Q: The target is the anti-sigma F factor antagonist from Bacillota: MTPEIEVLDSTLVARLQGELDMKVTDSMRSALDQALDTSGAKHLLFDLRQVSFIDSSGLGVILGRYRRIVDKGGRLGFVNVEPPVRRVLELSGVLRISTEFQDEHQAVAELARGGLA

The starting binder is a nanobody: QVQLQESGGGLVQAGGSLRLSCAASGSLSDIMRIDWDRQAPGKQRELVATITRRGYTKYADSVKGRFTISRDNAKNTVYLQMNSLKPEDTAVYYCNALVFDEDNDFDLYWGQGTQVTVSS

Modelled complex:
């Protein structure tokens, strides 16, 4: 899998597709790390519109990238989450440390404002 | 596993000050972020202040200029200095810690809370 990655207002927007499992973790990790290294983005936004499945290995890649930004006050966001995938995010506790937005435009605008401080 | 213990709450007159402490078991260098949240009766829990391992801080608009979050790594303690207190600051204050393990799993640890009551 090759995620579509775009940086908007210091937010790295990653549009993922298919099943996020062990088969794609190496390529997903590499693409996201390279984009973070190159851009220095402060925030992470994942667009999951085309994601049909996610397991613990796919979540681990997302959380590993969040770990890279949290120290500098970076935030983790999600948009377009389908119900089966949302259930996994809820059960794993990820939604307690992240924010779900209505769409990419709203998410990028709100993340650019920073919220607290 | 991390244990958090809040202290420093109490009853104070409006305009007064309190300093809350959040003592962590183990090293603060292993904790990515510590937040202070508060919850008043009948209201939802709200984020008050954040400090990260690298020293990045954030504050809720309602407390900016009045509250200061800080950390003392030698004492493994995070502080919330609360000045110019108002009756609306009355709440139970909780600290929580975000920790990642080597496999990028995370845990959130919560203290049991300390009551702050500001009388008018």
């Amino acid at each position: 899998m090759t995620p579509e990655i775009e940086v908007l207002d210091s937010t790295l927007v990653a549009r993922l597709q298919g099943e996020l499992d062990m088969k794609v973790t190496d390529s997903m990790r590499s693409a996201l790390d390279q984009a973070l290294d190159t851009s220095g983005a402060k925030h992470l936004l994942f667009d999951l519109r085309q994601v049909s499945f996610i397991d613990s290995s796919g979540l681990g890649v997302i959380l590993g990238r969040y770990r890279r930004i949290v120290d500098k006050g970076g935030r983790l966001g999600f948009v377009n989450v389908e119900p089966p995938v949302r259930r996994v995010l809820e059960l794993s506790g990820v939604l307690r440390i992240s924010t779900e937005f209505q769409d990419e435009h709203q998410a990028v605008a709100e993340l650019a404002r920073g919220g607290l401080a | 596993q991390v244990q958090l213990q809040e202290s420093g709450g109490g009853l104070v007159q409006a305009g007064g000050s309190l300093r809350l402490s959040c003592a962590a078991s183990g090293s603060l260098s292993d904790i990515m972020r510590i937040d202070w949240d508060r919850q008043a009766p009948g209201k939802q829990r709200e984020l008050v202040a954040t400090i990260t391992r690298r020293g990045y801080t954030k504050y809720a608009d309602s407390v900016k200029g009045r509250f200061t979050i800080s950390r003392d790594n030698a004492k493994n303690t995070v502080y919330l200095q609360m000045n110019s207190l108002k009756p609306e600051d009355t709440a139970v204050y909780y600290c929580n810690a975000l920790v990642f393990d080597e496999d990028n799993d995370f845990d959130l640890y919560w203290g049991q809370g300390t009551q702050v009551t500001v009388s008018s």

With residues numbered sequentially along each chain, not by an antibody scheme, where do the two meet?

A: The site centres on the target helix carrying Leu63, Tyr66, Arg67 and Val70, the following loop with Asp71 and Lys72, and nearby Val94, Ile97 and Leu116. The binder's CDR3 covers much of the helical surface, CDR1 sits by target Val70, and CDR2 faces the loop. Every structure here, and every gain, loss or tie, is a computational estimate rather than a measurement.

Q: Call the best design so far the reference, beginning with the starting nanobody. Can the R53H variant out-bind it?

A: No, it is predicted to fall short. In CDR2, Arg53 rests against target Asp71 and forms a salt bridge with it. His53 offers only a hydrogen bond from its backbone, so losing the charge pairing is the likely cost.

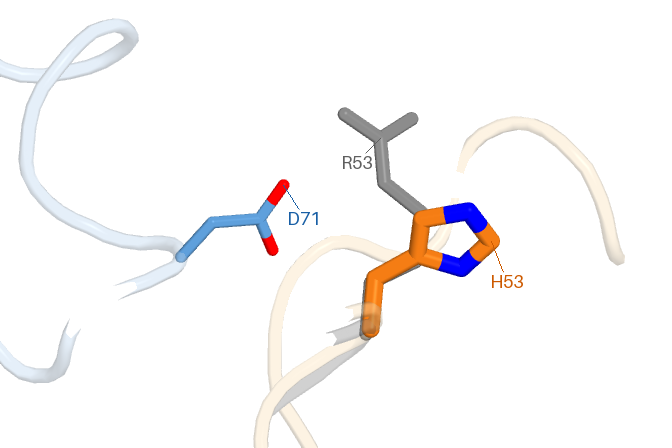
R53H beside target Asp71, with the old side chain gray, the new one orange and the target blue. Here and below, any dashes link polar atoms that lie close in one sampled model; only those that persist from model to model count as bonds in the text.

Q: Will T52S/Y56K/Y59D let the binder engage the target more strongly?

A: No, far less strongly, by prediction. In the reference's CDR2, Thr52 hydrogen-bonds to the backbone of target Asp71, Tyr56 lies against target Lys72, and Tyr59 grazes target Leu116. The variant has no reliable pose, and no single mutation can be blamed.

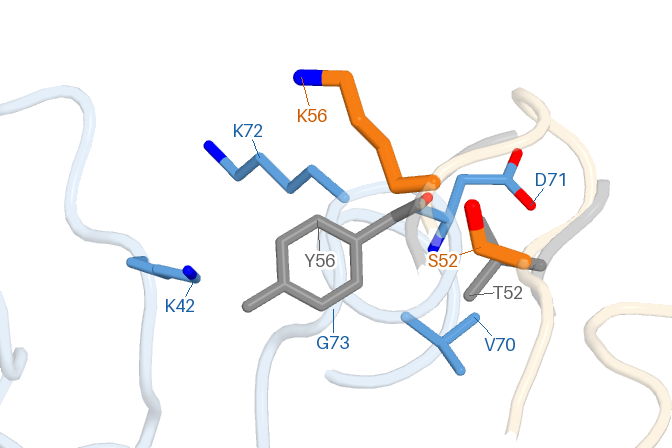
Y56K and T52S laid onto the reference pose, with target Lys42 and Val70 to Gly73.

Q: How does L98N look for binding?

A: Very poor; predicted binding deteriorates sharply. Leu98 in CDR3 sits against the ring of target Tyr66, and with asparagine the binder cannot be placed with confidence. A polar amide probably makes a weak substitute for that hydrophobic contact.

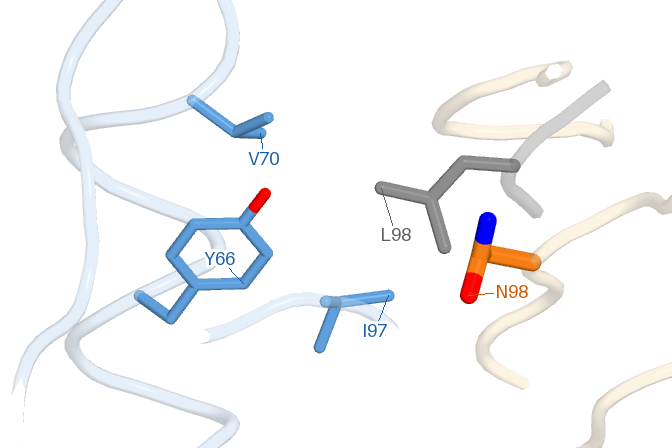
L98N with target Tyr66, Val70 and Ile97.

Q: Can the F100L variant out-bind the reference?

A: No, it falls far short in the model. Phe100 in CDR3 lies across target Tyr66 and Arg67, while the leucine design yields no dependable pose. Hydrophobicity alone is apparently not enough here.

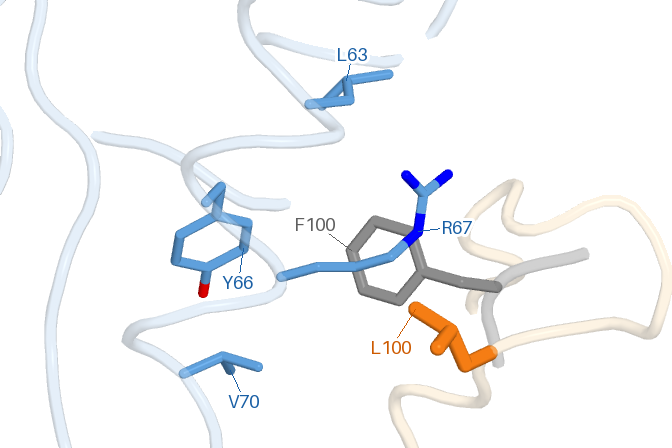
F100L with target Leu63, Tyr66, Arg67 and Val70.

Q: Will F100D let the binder engage more strongly?

A: No, about as strongly, the prediction says. Asp100 trades the ring's packing for a salt bridge with target Arg67, and the pose shifts. Target Arg75 gains a salt bridge with binder Asp35 and touches binder Arg33 despite their like charges. Meanwhile binder Arg33, Arg53 and Lys58 lose their packing against target Val70, Asp71 and Leu116, respectively. Gains and losses seem to cancel, and Phe100 stays.

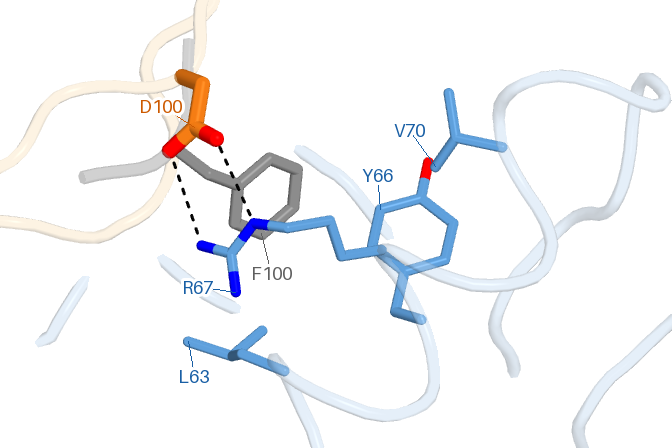
F100D with target Leu63, Tyr66, Arg67 and Val70.

Q: How does R33Y look?

A: Very poor, with a large drop in computed binding. Arg33 in CDR1 hydrogen-bonds to target Tyr66 and leans on target Val70. No trustworthy pose emerges with tyrosine, whose rigid ring may not fit where a flexible chain does.

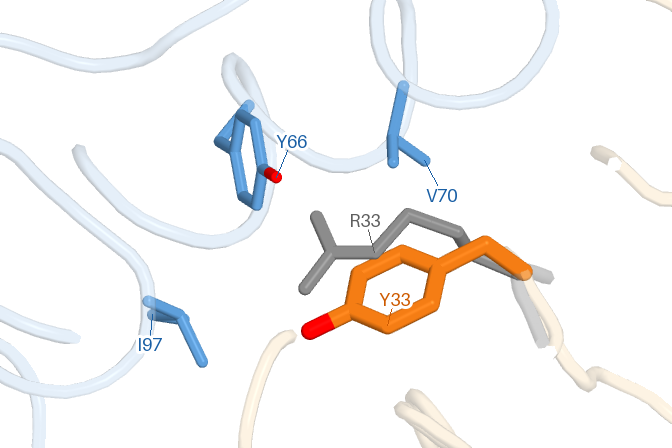
R33Y laid onto the reference pose, with target Tyr66, Val70 and Ile97.

Q: Can R54N beat the reference?

A: No, its predicted binding is weaker. Arg54 in CDR2 rests on target Asp71. Asn54 instead touches target Val70 and hydrogen-bonds to its backbone, with the binder in a different pose. That arrangement may cost more than the new bond returns.

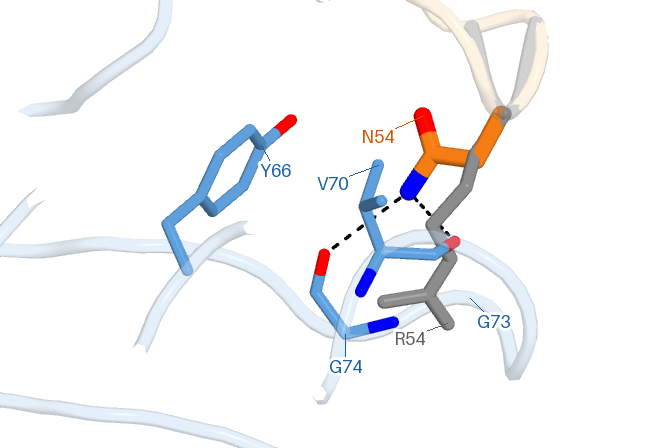
R54N with the old binder laid onto the new pose, near target Tyr66, Val70, Gly73 and Gly74.

Q: Will F100Y make the binder hold on more strongly?

A: No, far less strongly in the model. Tyrosine adds only a hydroxyl to the ring that meets target Tyr66 and Arg67, yet the pose becomes uncertain. Perhaps that hydroxyl finds neither room nor a partner.

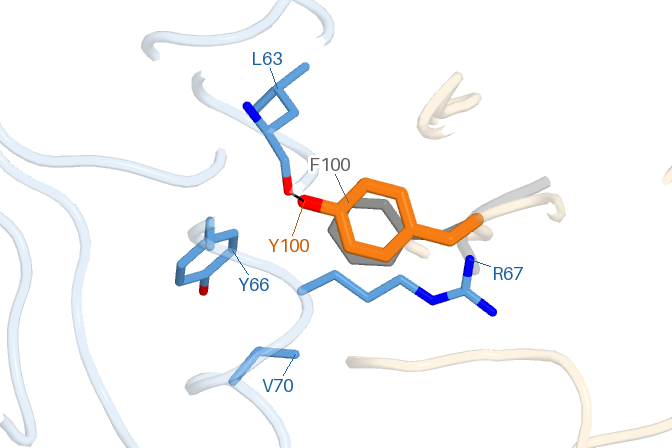
F100Y with target Leu63, Tyr66, Arg67 and Val70.

Q: How does Y56N look for binding?

A: Unremarkable, with predicted binding about unchanged. Asn56 keeps the contact with target Lys72 and adds a hydrogen bond to the backbone of target Asp71, while binder Arg33 loses touch with target Val70. The exchange appears even, so the reference keeps Tyr56.

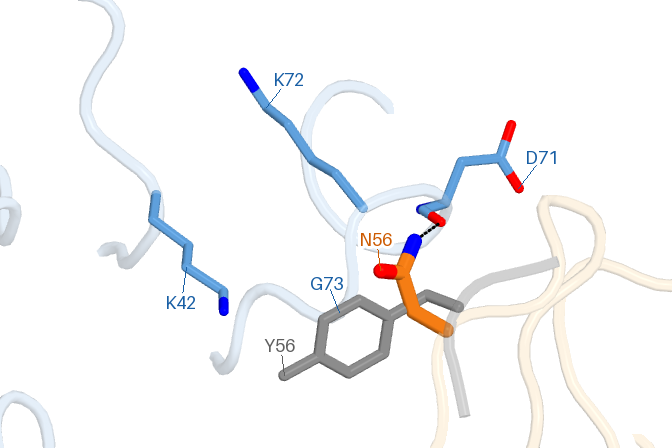
Y56N with target Lys42, Asp71, Lys72 and Gly73.

Q: Can the M32N variant out-bind the reference?

A: Yes, it is predicted to. Met32 in CDR1 simply lies against target Val70 and Asp71. Asn32 keeps the first contact and hydrogen-bonds to the aspartate, suggesting that an amide suits this polar edge better. Binder Leu98 also gains contact with target Ile97, and binder Phe100 with target Val70. This design becomes the reference.

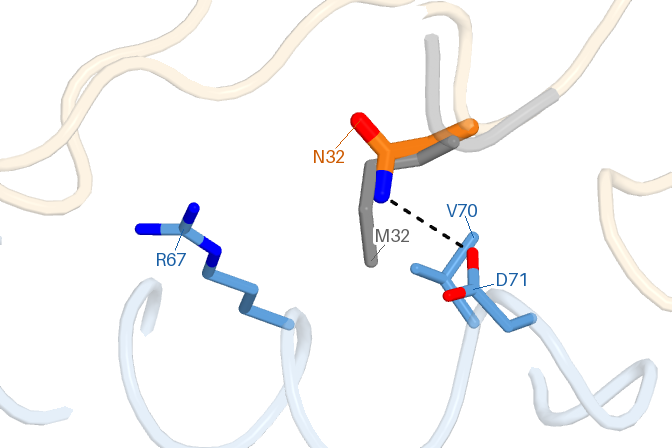
M32N with target Arg67, Val70 and Asp71.

Q: Will adding T52Y/F100H/D101E let it engage more strongly?

A: No, it is expected to bind far less strongly. In the reference, Thr52 bonds to the backbone of target Asp71, Phe100 spans target Leu63, Tyr66, Arg67 and Val70, and the Asp101 backbone bonds to target Arg67. The variant cannot be placed reliably, and the mutations' effects cannot be separated.

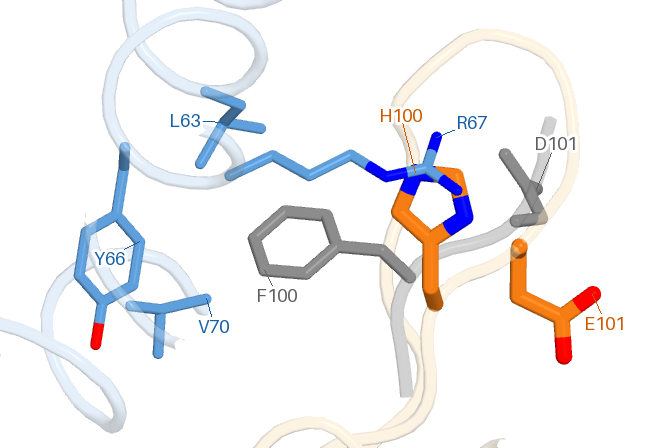
F100H and D101E laid onto the reference pose, with target Leu63, Tyr66, Arg67 and Val70.

Q: How does K58R look?

A: Promising: modelled binding improves. Lys58 in CDR2 hydrogen-bonds to the backbone of target Gly73 and touches target Leu116. Arg58 lies against target Arg75, and binder Arg33 gains a hydrogen bond to the backbone of target Ile97. Like charges normally repel, but flat guanidinium groups can stack, which may make the approach tolerable. K58R joins M32N in the reference.

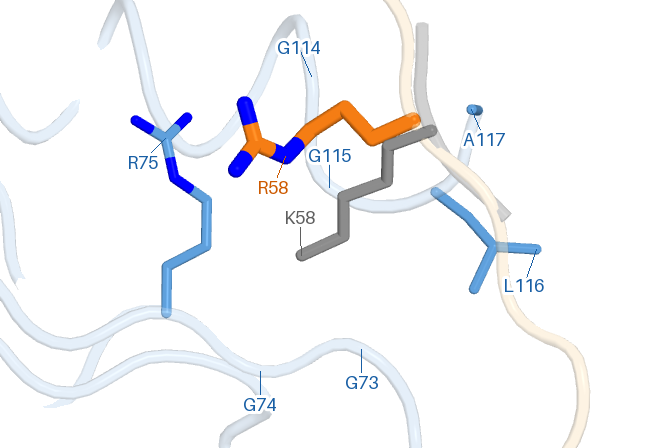
K58R with target Gly73 to Arg75 and Gly114 to Ala117.

Q: Can R54G out-bind that design?

A: No, the prediction is a tie. Arg54 touches target Asp71 and Lys72, whereas Gly54 makes a backbone-to-backbone hydrogen bond with that aspartate. The side chain seems dispensable if the main chain can bond there, but the reference keeps Arg54.

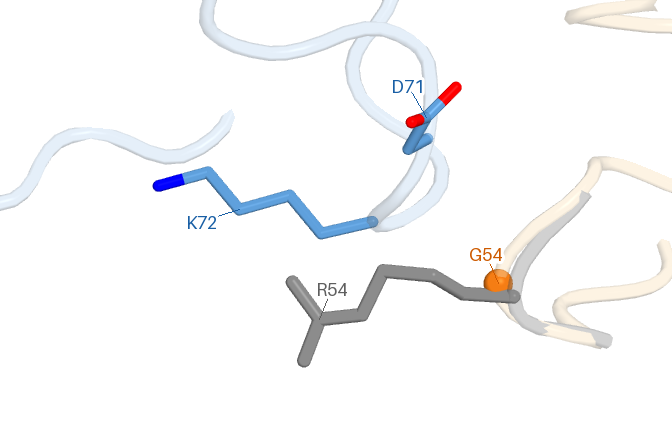
R54G with target Asp71 and Lys72.

Q: Will Y56R let the binder engage more strongly?

A: No, less strongly, as computed. Arg56 covers target Lys72 and Gly73 as tyrosine does, but binder Phe100 loses contact with target Leu63. That loss may contribute, as may placing a positive charge beside the target lysine.

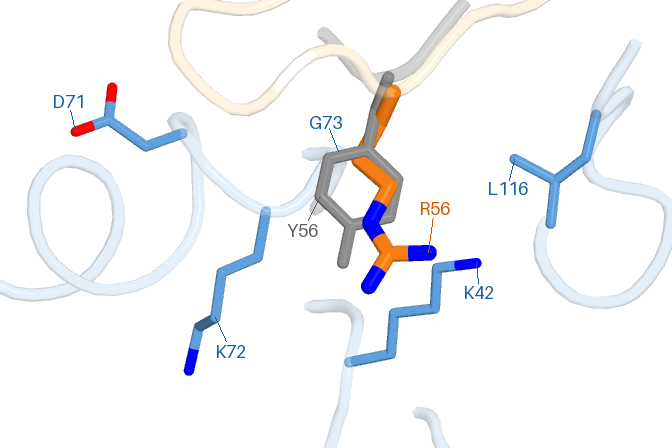
Y56R with target Lys42, Asp71, Lys72, Gly73 and Leu116.

Q: How does N104L look for binding?

A: Poor; predicted binding deteriorates. Asn104 in CDR3 sits against target Gly64 and hydrogen-bonds to target Arg67. Leucine preserves the packing but cannot form that bond, which probably explains the decline.

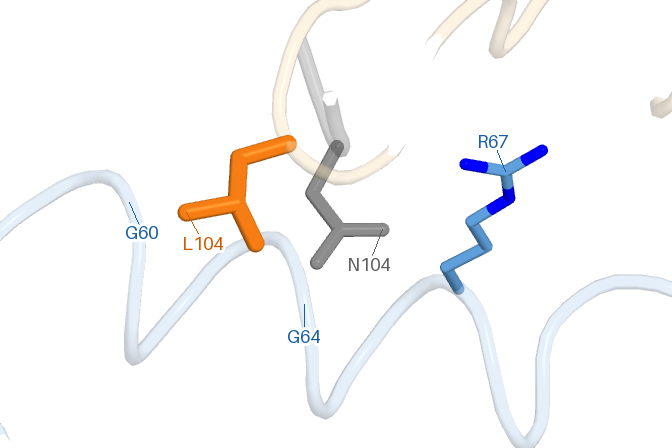
N104L with target Gly60, Gly64 and Arg67.

Q: Can the Y56E variant out-bind the reference?

A: No, it falls short in the model. Like tyrosine, Glu56 touches target Lys72 and Gly73, and no salt bridge appears despite the opposite charges. The contacts do not explain this loss.

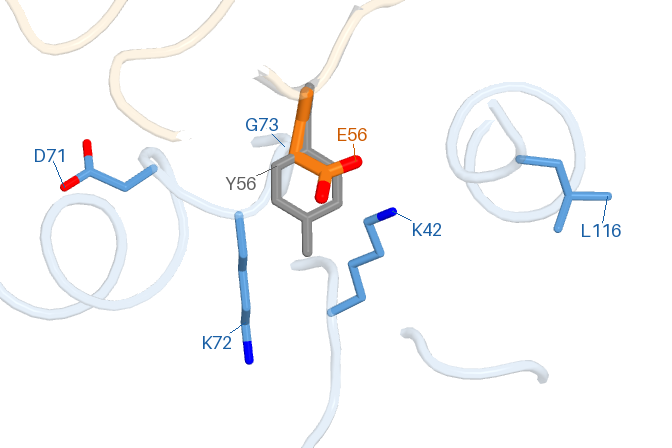
Y56E with target Lys42, Asp71, Lys72, Gly73 and Leu116.

Q: Will R33K/T52S/N104D let the binder engage more strongly?

A: Yes, more strongly, by prediction. Asp104 stays against target Gly64 and turns the hydrogen bond with target Arg67 into a salt bridge. Ser52 preserves threonine's contacts with target Asp71. Lys33 still touches target Val70 but gives up hydrogen bonds to target Tyr66 and Ile97. Elsewhere, binder Arg54 gains a backbone bond with target Asp71, and binder Arg58 reaches target Gly115. The salt bridge is a plausible contributor, but no mutation can be credited alone. All three enter the reference.

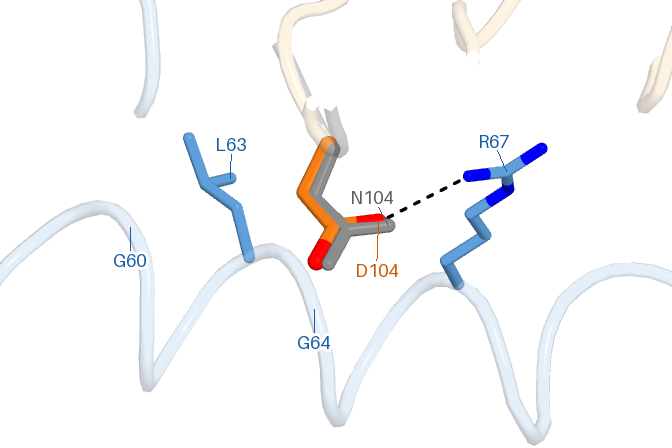
N104D with target Gly60, Leu63, Gly64 and Arg67.

Q: How does the reversal R58K look here?

A: Poor; computed binding weakens. In this reference, Arg58 touches target Arg75, Gly114, Gly115 and Leu116 and hydrogen-bonds to both glycine backbones. Lysine keeps only the packing with target Gly114 and Leu116. Arginine's broader hydrogen-bonding group seems to outweigh the nearby like charge.

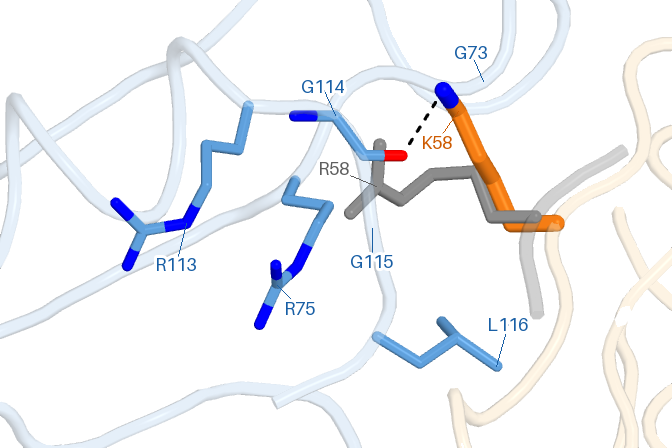
R58K with target Gly73, Arg75 and Arg113 to Leu116.

Q: Can L98A out-bind the reference?

A: No, it is predicted to fall far short. Leu98 bridges target Tyr66 and Ile97, while alanine only brushes the latter. Binder Phe100 gains target Ile97 but loses Leu63, binder Asp104 gains target Gly60, and binder Arg58 loses its packing with target Gly115. These adjustments apparently cannot replace the missing hydrophobic bulk.

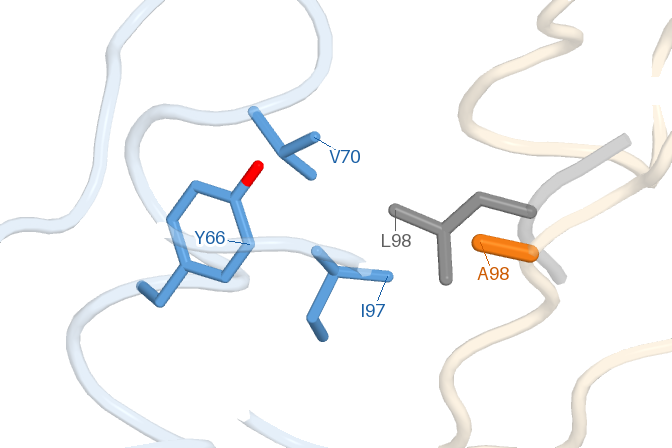
L98A with target Tyr66, Val70 and Ile97.

Q: Which design is best overall?

A: M32N/R33K/T52S/K58R/N104D, which has a confidently modelled interface and far better predicted binding than the start: QVQLQESGGGLVQAGGSLRLSCAASGSLSDINKIDWDRQAPGKQRELVATISRRGYTRYADSVKGRFTISRDNAKNTVYLQMNSLKPEDTAVYYCNALVFDEDDDFDLYWGQGTQVTVSS

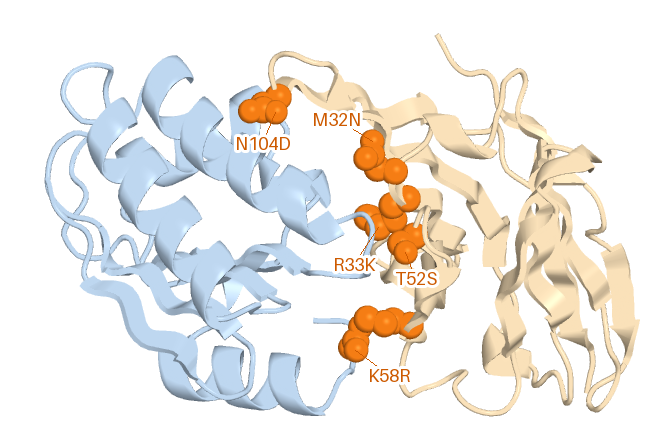
The final complex, with the target pale blue, the binder pale orange and side chains that differ from the start as orange spheres.

Q: What does this target want from a binder?

A: The predictions favor a hydrophobic CDR3 core, with Leu98 against target Tyr66 and Ile97, and Phe100 across the target helix from Leu63 to Val70. Binder Phe106 and Leu108 extend that patch, though no mutation tests them.

Around the core, they favor matched polar partners. Target Asp71 takes hydrogen bonds from binder Asn32, Ser52 and the Arg54 backbone, plus a salt bridge from binder Arg53. Target Arg67 pairs with binder Asp104 and the Asp101 backbone. Binder Arg58 bonds to the backbone of target Gly114 and Gly115, while framework Asp61 pairs with target Arg113. Binder position 33 appears to suit a long, flexible, positive side chain.

On the binder, they disfavor a small or polar residue at 98, leucine or tyrosine at 100, tyrosine at 33, histidine at 53, asparagine at 54, either charge at 56 and leucine at 104. Gly54, Asn56 and, with a shifted pose, Asp100 are tolerated but bring no predicted gain.